The target was a bacterial protein, the DNA ligase D 3'-phosphoesterase domain-containing protein.

Target sequence: MAELSVNSKFSRKHYTVSLHESKGKSHYDLFLENGDVLNAWRISAPPETGCVTVEKICDHRKKYLEYEGEISEGRGKVTIHSQGHYRLFESLLTLEDGKSSGIYLFKKNLLIDPRKSTKKLEDYSDKF

Starting minibinder sequence: QSIREMIRAAREAIAALKELAANPKYPASVRRLVRRHLRSMRRSLRRLRAMLAEEEAEEGGGQ

Co-folded model of the target and the binder:
């Protein structure tokens, strides 16, 4: 019971950052594995950029964790920017493996690496 | 173990936030924002440490 409780709270679950491109436009999505679904957010840039906006979107099916390929009947495509494991406690998000690995503050409408430039924090300071 | 990894991550985040809060190159509004995050992360660290202490007490009590 104690082992299961600890593991269930902080077990390493999978994450994927996907790049969606369609009609000359692109965006990134962050997927965090959670049981039978992926909790999902649209993010303005890859997490390693240091300060990005996030917007919660509908949960996704787990097949999107590793999906690369065409979508919308060939009018768009998805590629994996980065993937690995994550842990999340309150606003503290850790991403392991890949080029997005790091320690992040994941709160409200922002995903922030506090060890990087705060230039973008100035752009969002009033939204905290 | 996983709790210890999160404690380490929280400590690293706190150190980085302290440096940002103390850096006069940044506007006061940014430094105030950073201090709010710093307070929140310190609370998270306290809760993580409490969780670790509970886990270790349960392990020791099981022996």
């Amino acid at each position: 019971m104690a082992e299961l409780s600890v593991n269930s709270k902080f077990s390493r679950k999978h994450y994927t950052v996907s790049l969606h491109e369609s009609k000359g436009k692109s965006h990134y999505d962050l997927f965090l594995e959670n049981g039978d679904v992926l909790n999902a957010w649209r993010i303005s840039a890859p997490p390693e950029t240091g300060c990005v906006t996030v917007e919660k979107i509908c949960d996704h099916r787990k097949k999107y964790l590793e999906y690369e390929g065409e979508i919308s009947e060939g009018r768009g495509k998805v590629t994996i920017h980065s993937q690995g494991h994550y842990r999340l406690f309150e606003s503290l998000l850790t991403l392991e493996d890949g080029k997005s690995s790091g320690i992040y503050l994941f709160k409200k409408n922002l995903l922030i690496d506090p060890r990087k430039s705060t230039k973008k924090l100035e752009d969002y300071s009033d939204k905290f | 173990q996983s709790i210890r990894e999160m404690i380490r991550a929280a400590r690293e985040a706190i150190a980085a936030l302290k440096e940002l809060a103390a850096n006069p190159k940044y506007p006061a509004s940014v430094r105030r924002l950073v201090r709010r995050h710093l307070r929140s992360m310190r609370r998270s660290l306290r809760r993580l440490r409490a969780m670790l202490a509970e886990e270790e007490a349960e392990e020791g009590g099981g022996q």

All structures and changes in binding described here came from computation, not from measurement.

The first design combined R47Q and L48K in the binder's second helix, and its predicted affinity was far lower than that of the starting sequence. R47 had formed a salt bridge with the target's E90, while L48 had rested against the target's F10 and F89. Glutamine cannot supply that charge, and lysine brings a charge to an aromatic surface. Either could have been costly, but the variant could not be placed reliably on the target, and the starting sequence remained the running best.

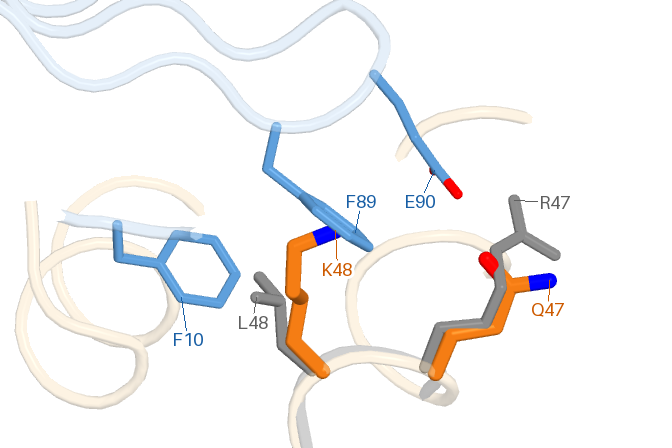
L48K and R47Q near the target's F10, F89 and E90, with the variant laid onto the earlier pose, old side chains in gray, new ones in orange and target residues in blue. The close-ups each come from a single predicted structure, whose polar contacts are dashed; the text counts only contacts that most of the models share.

Pairing I3L with L48E was computed to be highly unfavorable. In the first helix, residue 3 kept its contact with the target's F10 but lost V6. E48 left F10 and F89 for a salt bridge with the target's R87, the whole binder shifted, and its E5 lost its own bridge to R87. The new ion pair thus came at the expense of an existing one and of hydrophobic contact, although neither mutation could be blamed alone.

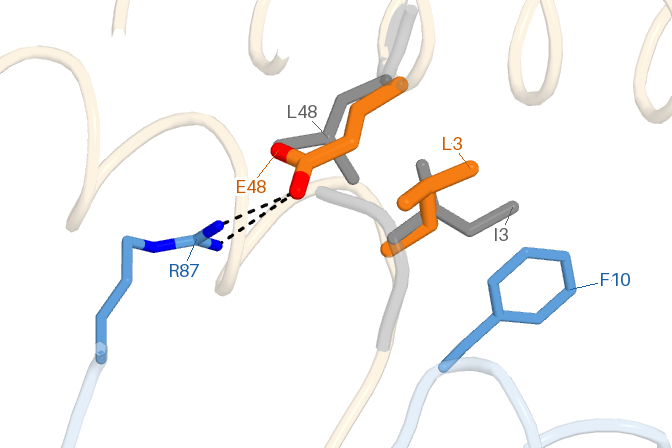
L48E and I3L beside the target's F10 and R87, with the old binder laid onto the new pose.

With S40P and E55K, both in the second helix, the modelled interface deteriorated sharply. S40 had only grazed the target's S91 and K107, and E55 had no consistent partner. The variant had no dependable pose, so contacts did not explain the result. Proline lacks the backbone NH needed for helical hydrogen bonding and may have distorted the helix, though the charge reversal could also have contributed.

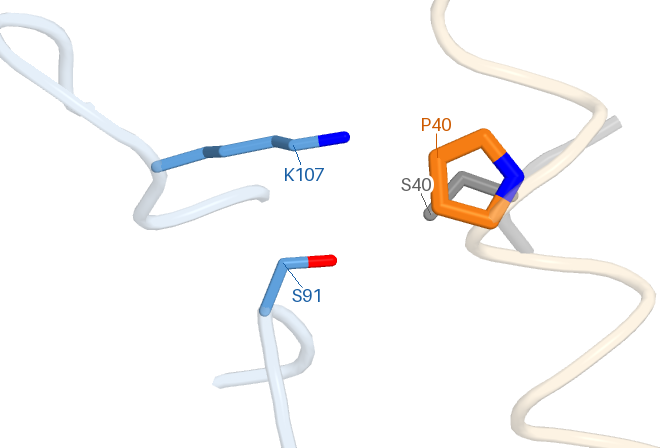
S40P near the target's S91 and K107, with the variant laid onto the earlier pose.

Predicted affinity was much lower for the design carrying E12K and A16M in the first helix. K12 still touched the target's I103, but the salt bridge from E12 to the target's R115 was gone, and a positive charge stood in its place. M16 met the same target residues as alanine, P114 and R115, so its bulk brought no new partner. Both the lost ion pair and crowding were plausible causes.

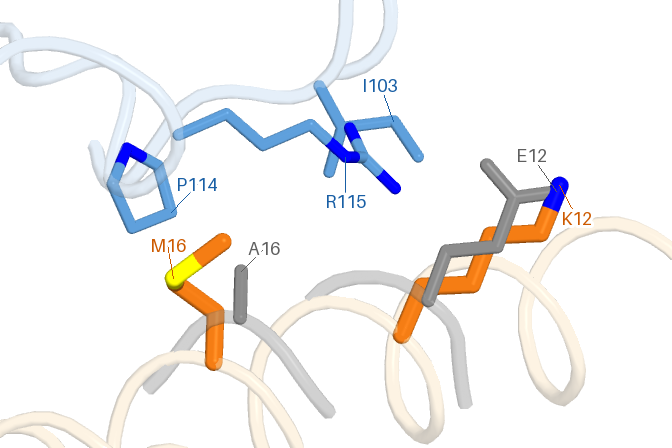
A16M and E12K with the target's I103, P114 and R115.

The combination of P27A and S44N was also computed to be strongly unfavorable. P27, in the loop between the binder's helices, had touched the target's E122. S44, in the second helix, had lain against the target's F89 and hydrogen-bonded to E90. Alanine may have loosened the loop, or asparagine may have fitted the serine's site poorly, but no trustworthy pose emerged to distinguish these possibilities.

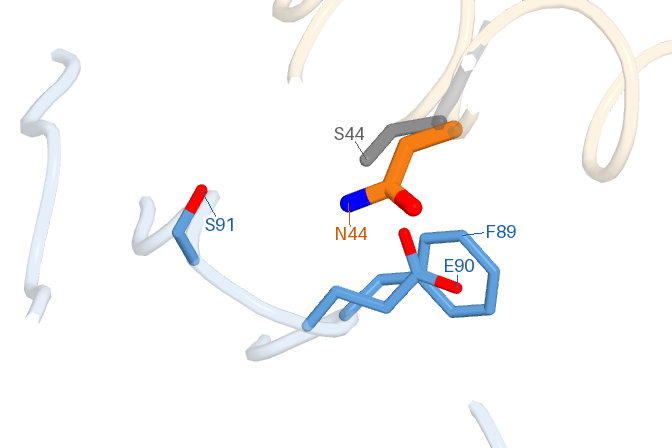
S44N near the target's F89, E90 and S91, with the variant laid onto the earlier pose.

When A9L and L17R were introduced into the first helix, the modelled interface deteriorated greatly. Residue 9 stayed on the target's I103 but exchanged L92 for T94. R17 gave up leucine's contact with the target's L105, while hydrogen-bonding to the backbone of I103 and I112 and forming a salt bridge with D113. Among other rearrangements, the binder's E12 lost its bridge to R115. The new polar bonds apparently did not compensate for disturbing a closely fitted hydrophobic face.

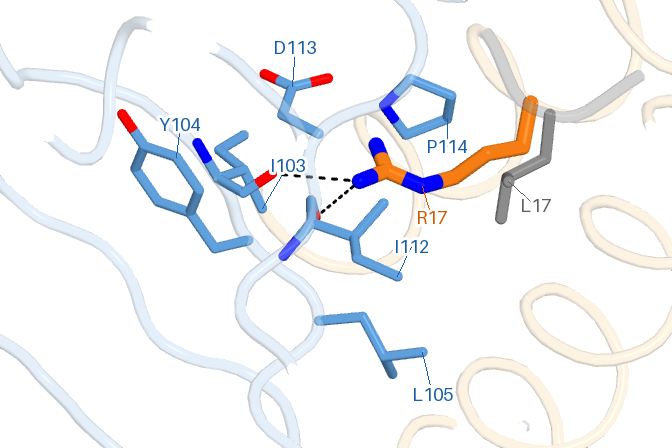
L17R among the target's I103, L105, I112, D113 and P114.

A design with I3L and E12D had far lower predicted affinity as well. This time L3 retained isoleucine's contacts with the target's V6 and F10. D12 still touched the target's I103 but formed no salt bridge with R115, presumably because aspartate is one methylene shorter than glutamate. This suggested that reach mattered as well as charge, although an effect of I3L could not be excluded.

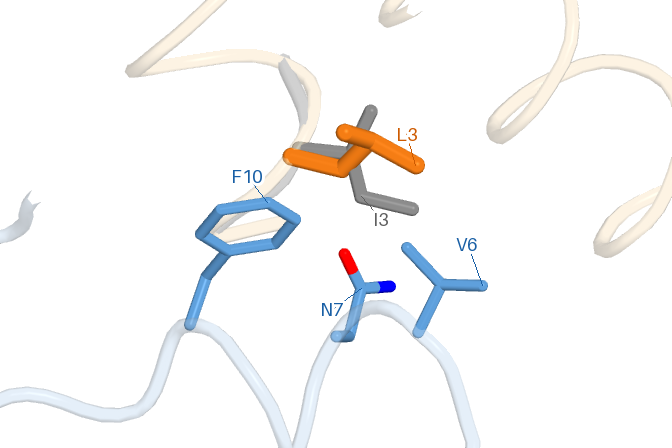
I3L beside the target's V6, N7 and F10.

The single mutation A16L was computed to be very unfavorable. Leucine contacted the target's P114 and R115 just as alanine had, so the contacts offered no explanation. As with methionine earlier, a reasonable inference was that the first helix passed too close to this target loop to accommodate a large side chain.

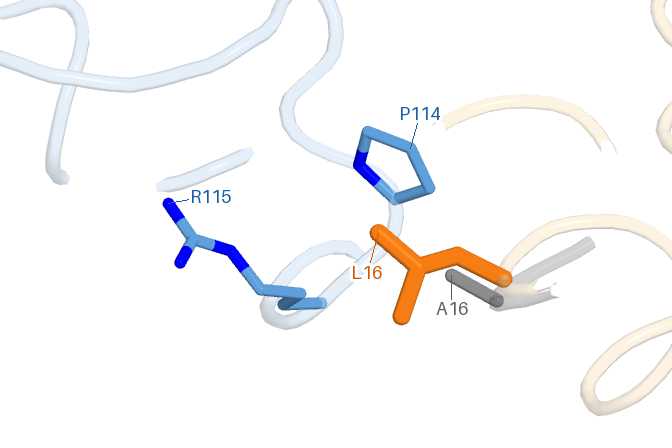
A16L against the target's P114 and R115.

With L20R in the first helix and L33Y in the second, the modelled interface improved. L20 had rested on the target's P114 and T118; arginine kept the T118 contact and hydrogen-bonded to the backbone of P114 and K116. Exposed carbonyls in a loop are natural partners for a long hydrogen-bond donor. L33 had reached only the target's F128, whereas the broad tyrosine ring also covered L110, I112 and L121. The gain could not be divided between the mutations, and both were carried forward as the new running best.

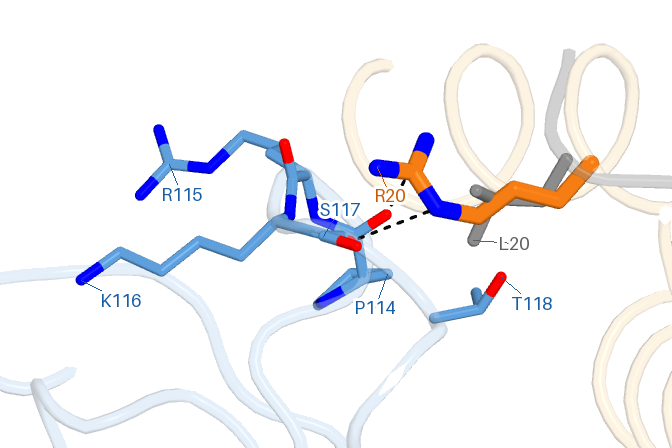
L20R alongside the target's loop from P114 to T118.

Y26F, in the binder's loop, left predicted affinity essentially unchanged. Phenylalanine stayed against the target's T118 but lacked the hydroxyl that had hydrogen-bonded to it, and the binder's Y33 lost touch with the target's L110. The hydrogen bond seemed to contribute little, perhaps because water could satisfy the same groups. The mutation was not kept.

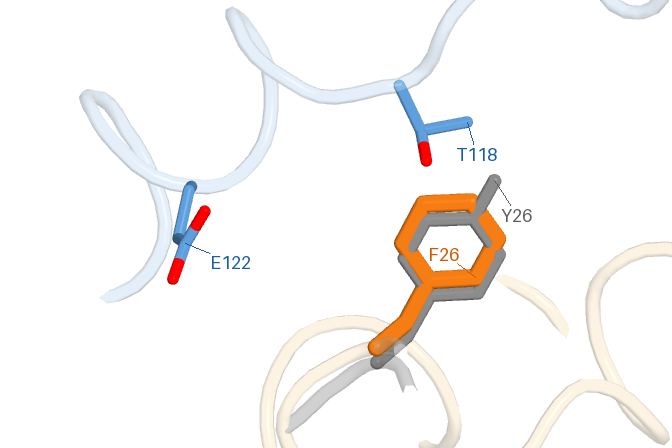
Y26F near the target's T118 and E122.

Predicted affinity was higher with Y26L. Leucine lost the hydrogen bond and only brushed the target's T118, but the binder's R20 gained contact with the target's S117, and I3 regained V6. Since removing the hydroxyl alone had made little difference, removing the ring may have let the binder settle more favorably. Y26L joined L20R and L33Y in the running best.

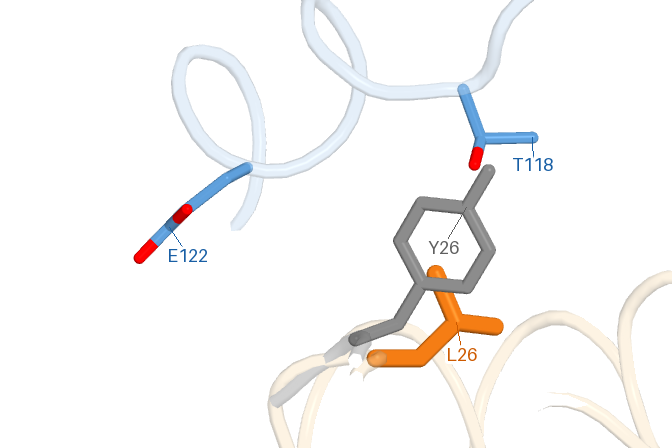
Y26L near the target's T118 and E122.

Y33H was computed to be unfavorable. Tyrosine had covered the target's I112, L121 and F128, while histidine kept F128 and otherwise met only S125. The binder's R20 gained a hydrogen bond to the backbone of the target's R115, but H37 and L48 lost contact with the target's K107 and F10, respectively. A smaller, more polar ring appeared less suited to this hydrophobic patch.

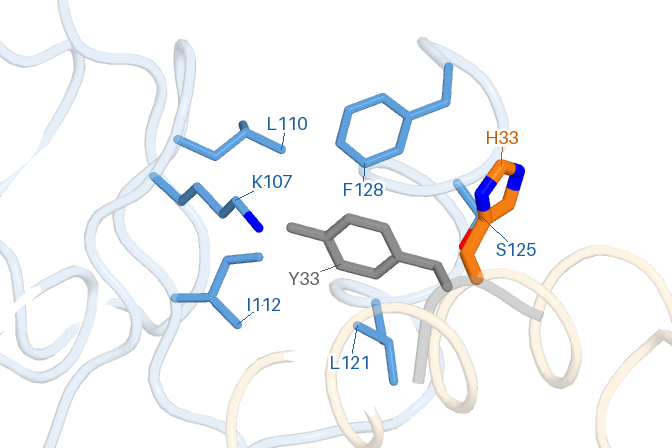
Y33H among the target's I112, L121, S125 and F128.

The modelled interface deteriorated severely with S2L, at the start of the first helix. Serine had sat against the target's F10 and R87, and the leucine variant yielded no reliable pose. Leucine may have been too bulky there, or less able to stabilize the beginning of the helix, but neither explanation could be checked against contacts.

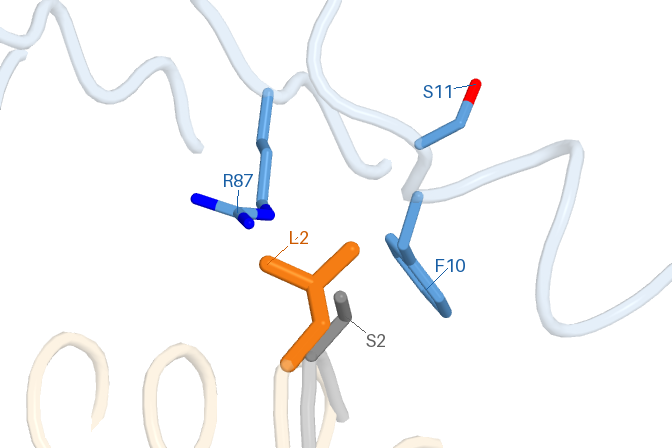
S2L near the target's F10, S11 and R87, with the variant laid onto the earlier pose.

For A16E, predicted affinity was lower. Glutamate touched the target's P114 and R115, as alanine had, without forming a salt bridge to the arginine. The binder's I3 and R20 also lost their respective contacts with the target's V6 and S117. Every larger residue tried at position 16 had now appeared in a poorer design, which pointed to limited space regardless of polarity.

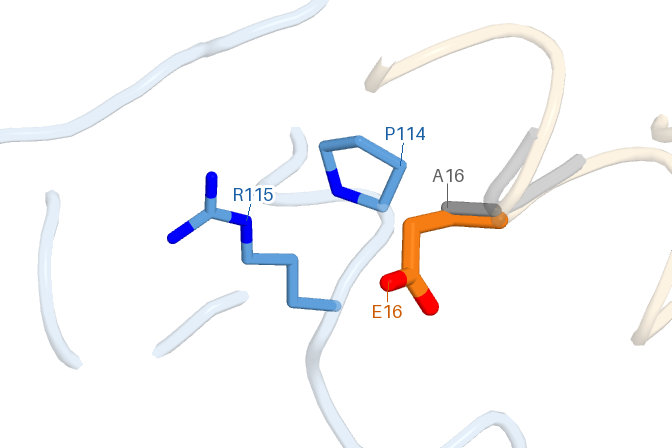
A16E against the target's P114 and R115.

S44A was likewise computed to be unfavorable. Alanine preserved the contact with the target's F89 but could not hydrogen-bond to E90, and farther away the binder's S2 and I3 lost their hold on the target helix bearing F10. Together with the earlier asparagine design, this suggested that the site called for a side chain both small and able to donate a hydrogen bond.

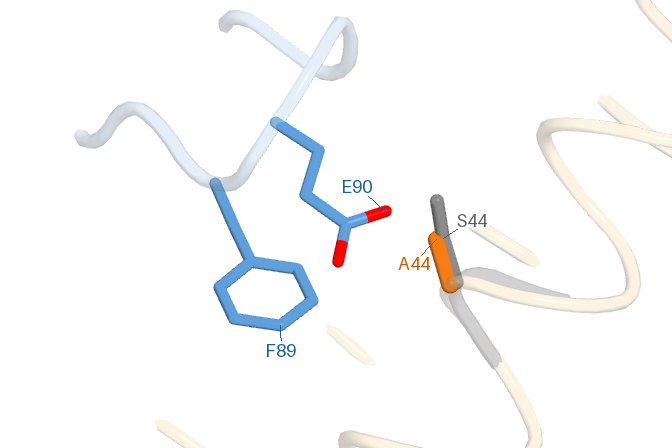
S44A beside the target's F89 and E90.

Shortening the side chain through L48A gave much lower predicted affinity. Leucine had spanned the target's F10 and F89, whereas alanine reached only F89. The binder's M6 also lost the target's L88 and L92, and R47 lost F89. L48 therefore seemed to support a hydrophobic cluster involving both binder helices.

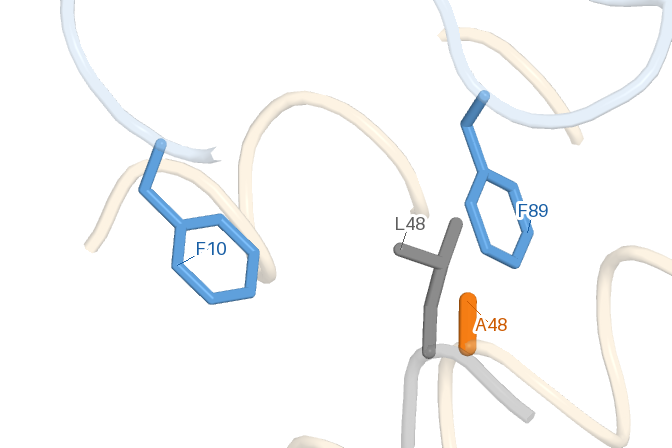
L48A with the target's F10 and F89.

Enlarging it through L48F was also computed to be strongly unfavorable. No credible pose was obtained, so the fate of leucine's contacts with the target's F10 and F89 was unknown. With charged, smaller and larger replacements all faring badly, the site appeared to select for shape as well as hydrophobicity.

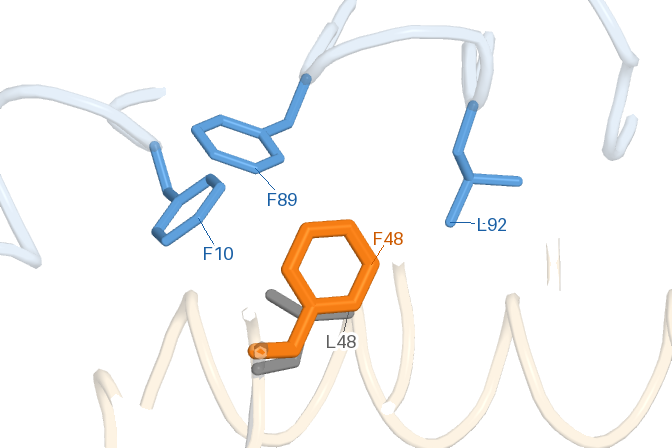
L48F near the target's F10, F89 and L92, with the variant laid onto the earlier pose.

M51L, further along the second helix, made no appreciable difference to predicted affinity. Residue 51 kept the target's F89 and traded F10 for V6. Elsewhere the binder's E55 gained a hydrogen bond to the target's N7 and M6 reached T94, while R20 lost S117. Either aliphatic side chain seemed acceptable at this edge of the cluster, and methionine was retained.

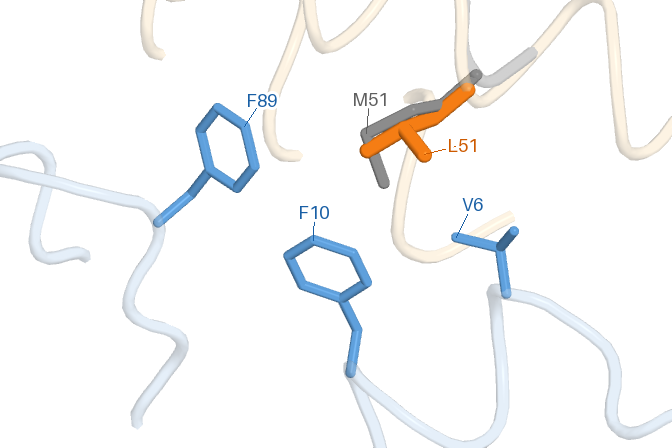
M51L with the target's V6, F10 and F89.

The best design overall carried L20R, Y26L and L33Y. Its interface was modelled with confidence, and its predicted affinity was far higher than that of the starting sequence.

Final sequence: QSIREMIRAAREAIAALKERAANPKLPASVRRYVRRHLRSMRRSLRRLRAMLAEEEAEEGGGQ

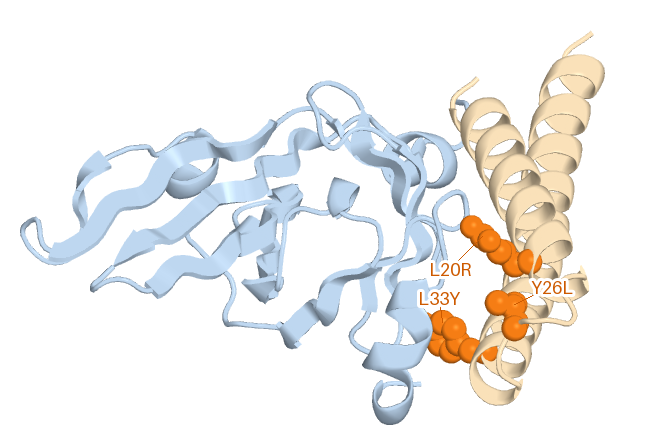
The final complex, with the target in pale blue, the binder in pale orange and the side chains that differ from the start as orange spheres.

Overall, the predictions favored a binder that covered the target's hydrophobic surface around F10, F89 and L92 with well-fitted aliphatic residues, notably M6, L48 and either methionine or leucine at 51. They favored small side chains at binder positions 2 and 16, and serine at 44 to hydrogen-bond with the target's E90. The binder's A9 and L17, and the salt bridges from its E5, E12 and R47 to the target's R87, R115 and E90, respectively, also appeared worth preserving, though that evidence came only from paired mutations.

The predicted gains lay toward the binder's loop, with arginine at 20 bonding to the target's backbone at K116, tyrosine at 33 covering the target's I112, L121 and F128, and leucine in preference to an aromatic ring at 26. The predictions argued against charge or a change of size at 48, bulk at 2 or 16, histidine at 33 and, less certainly, proline within the second helix or a shortened or reversed charge at 12.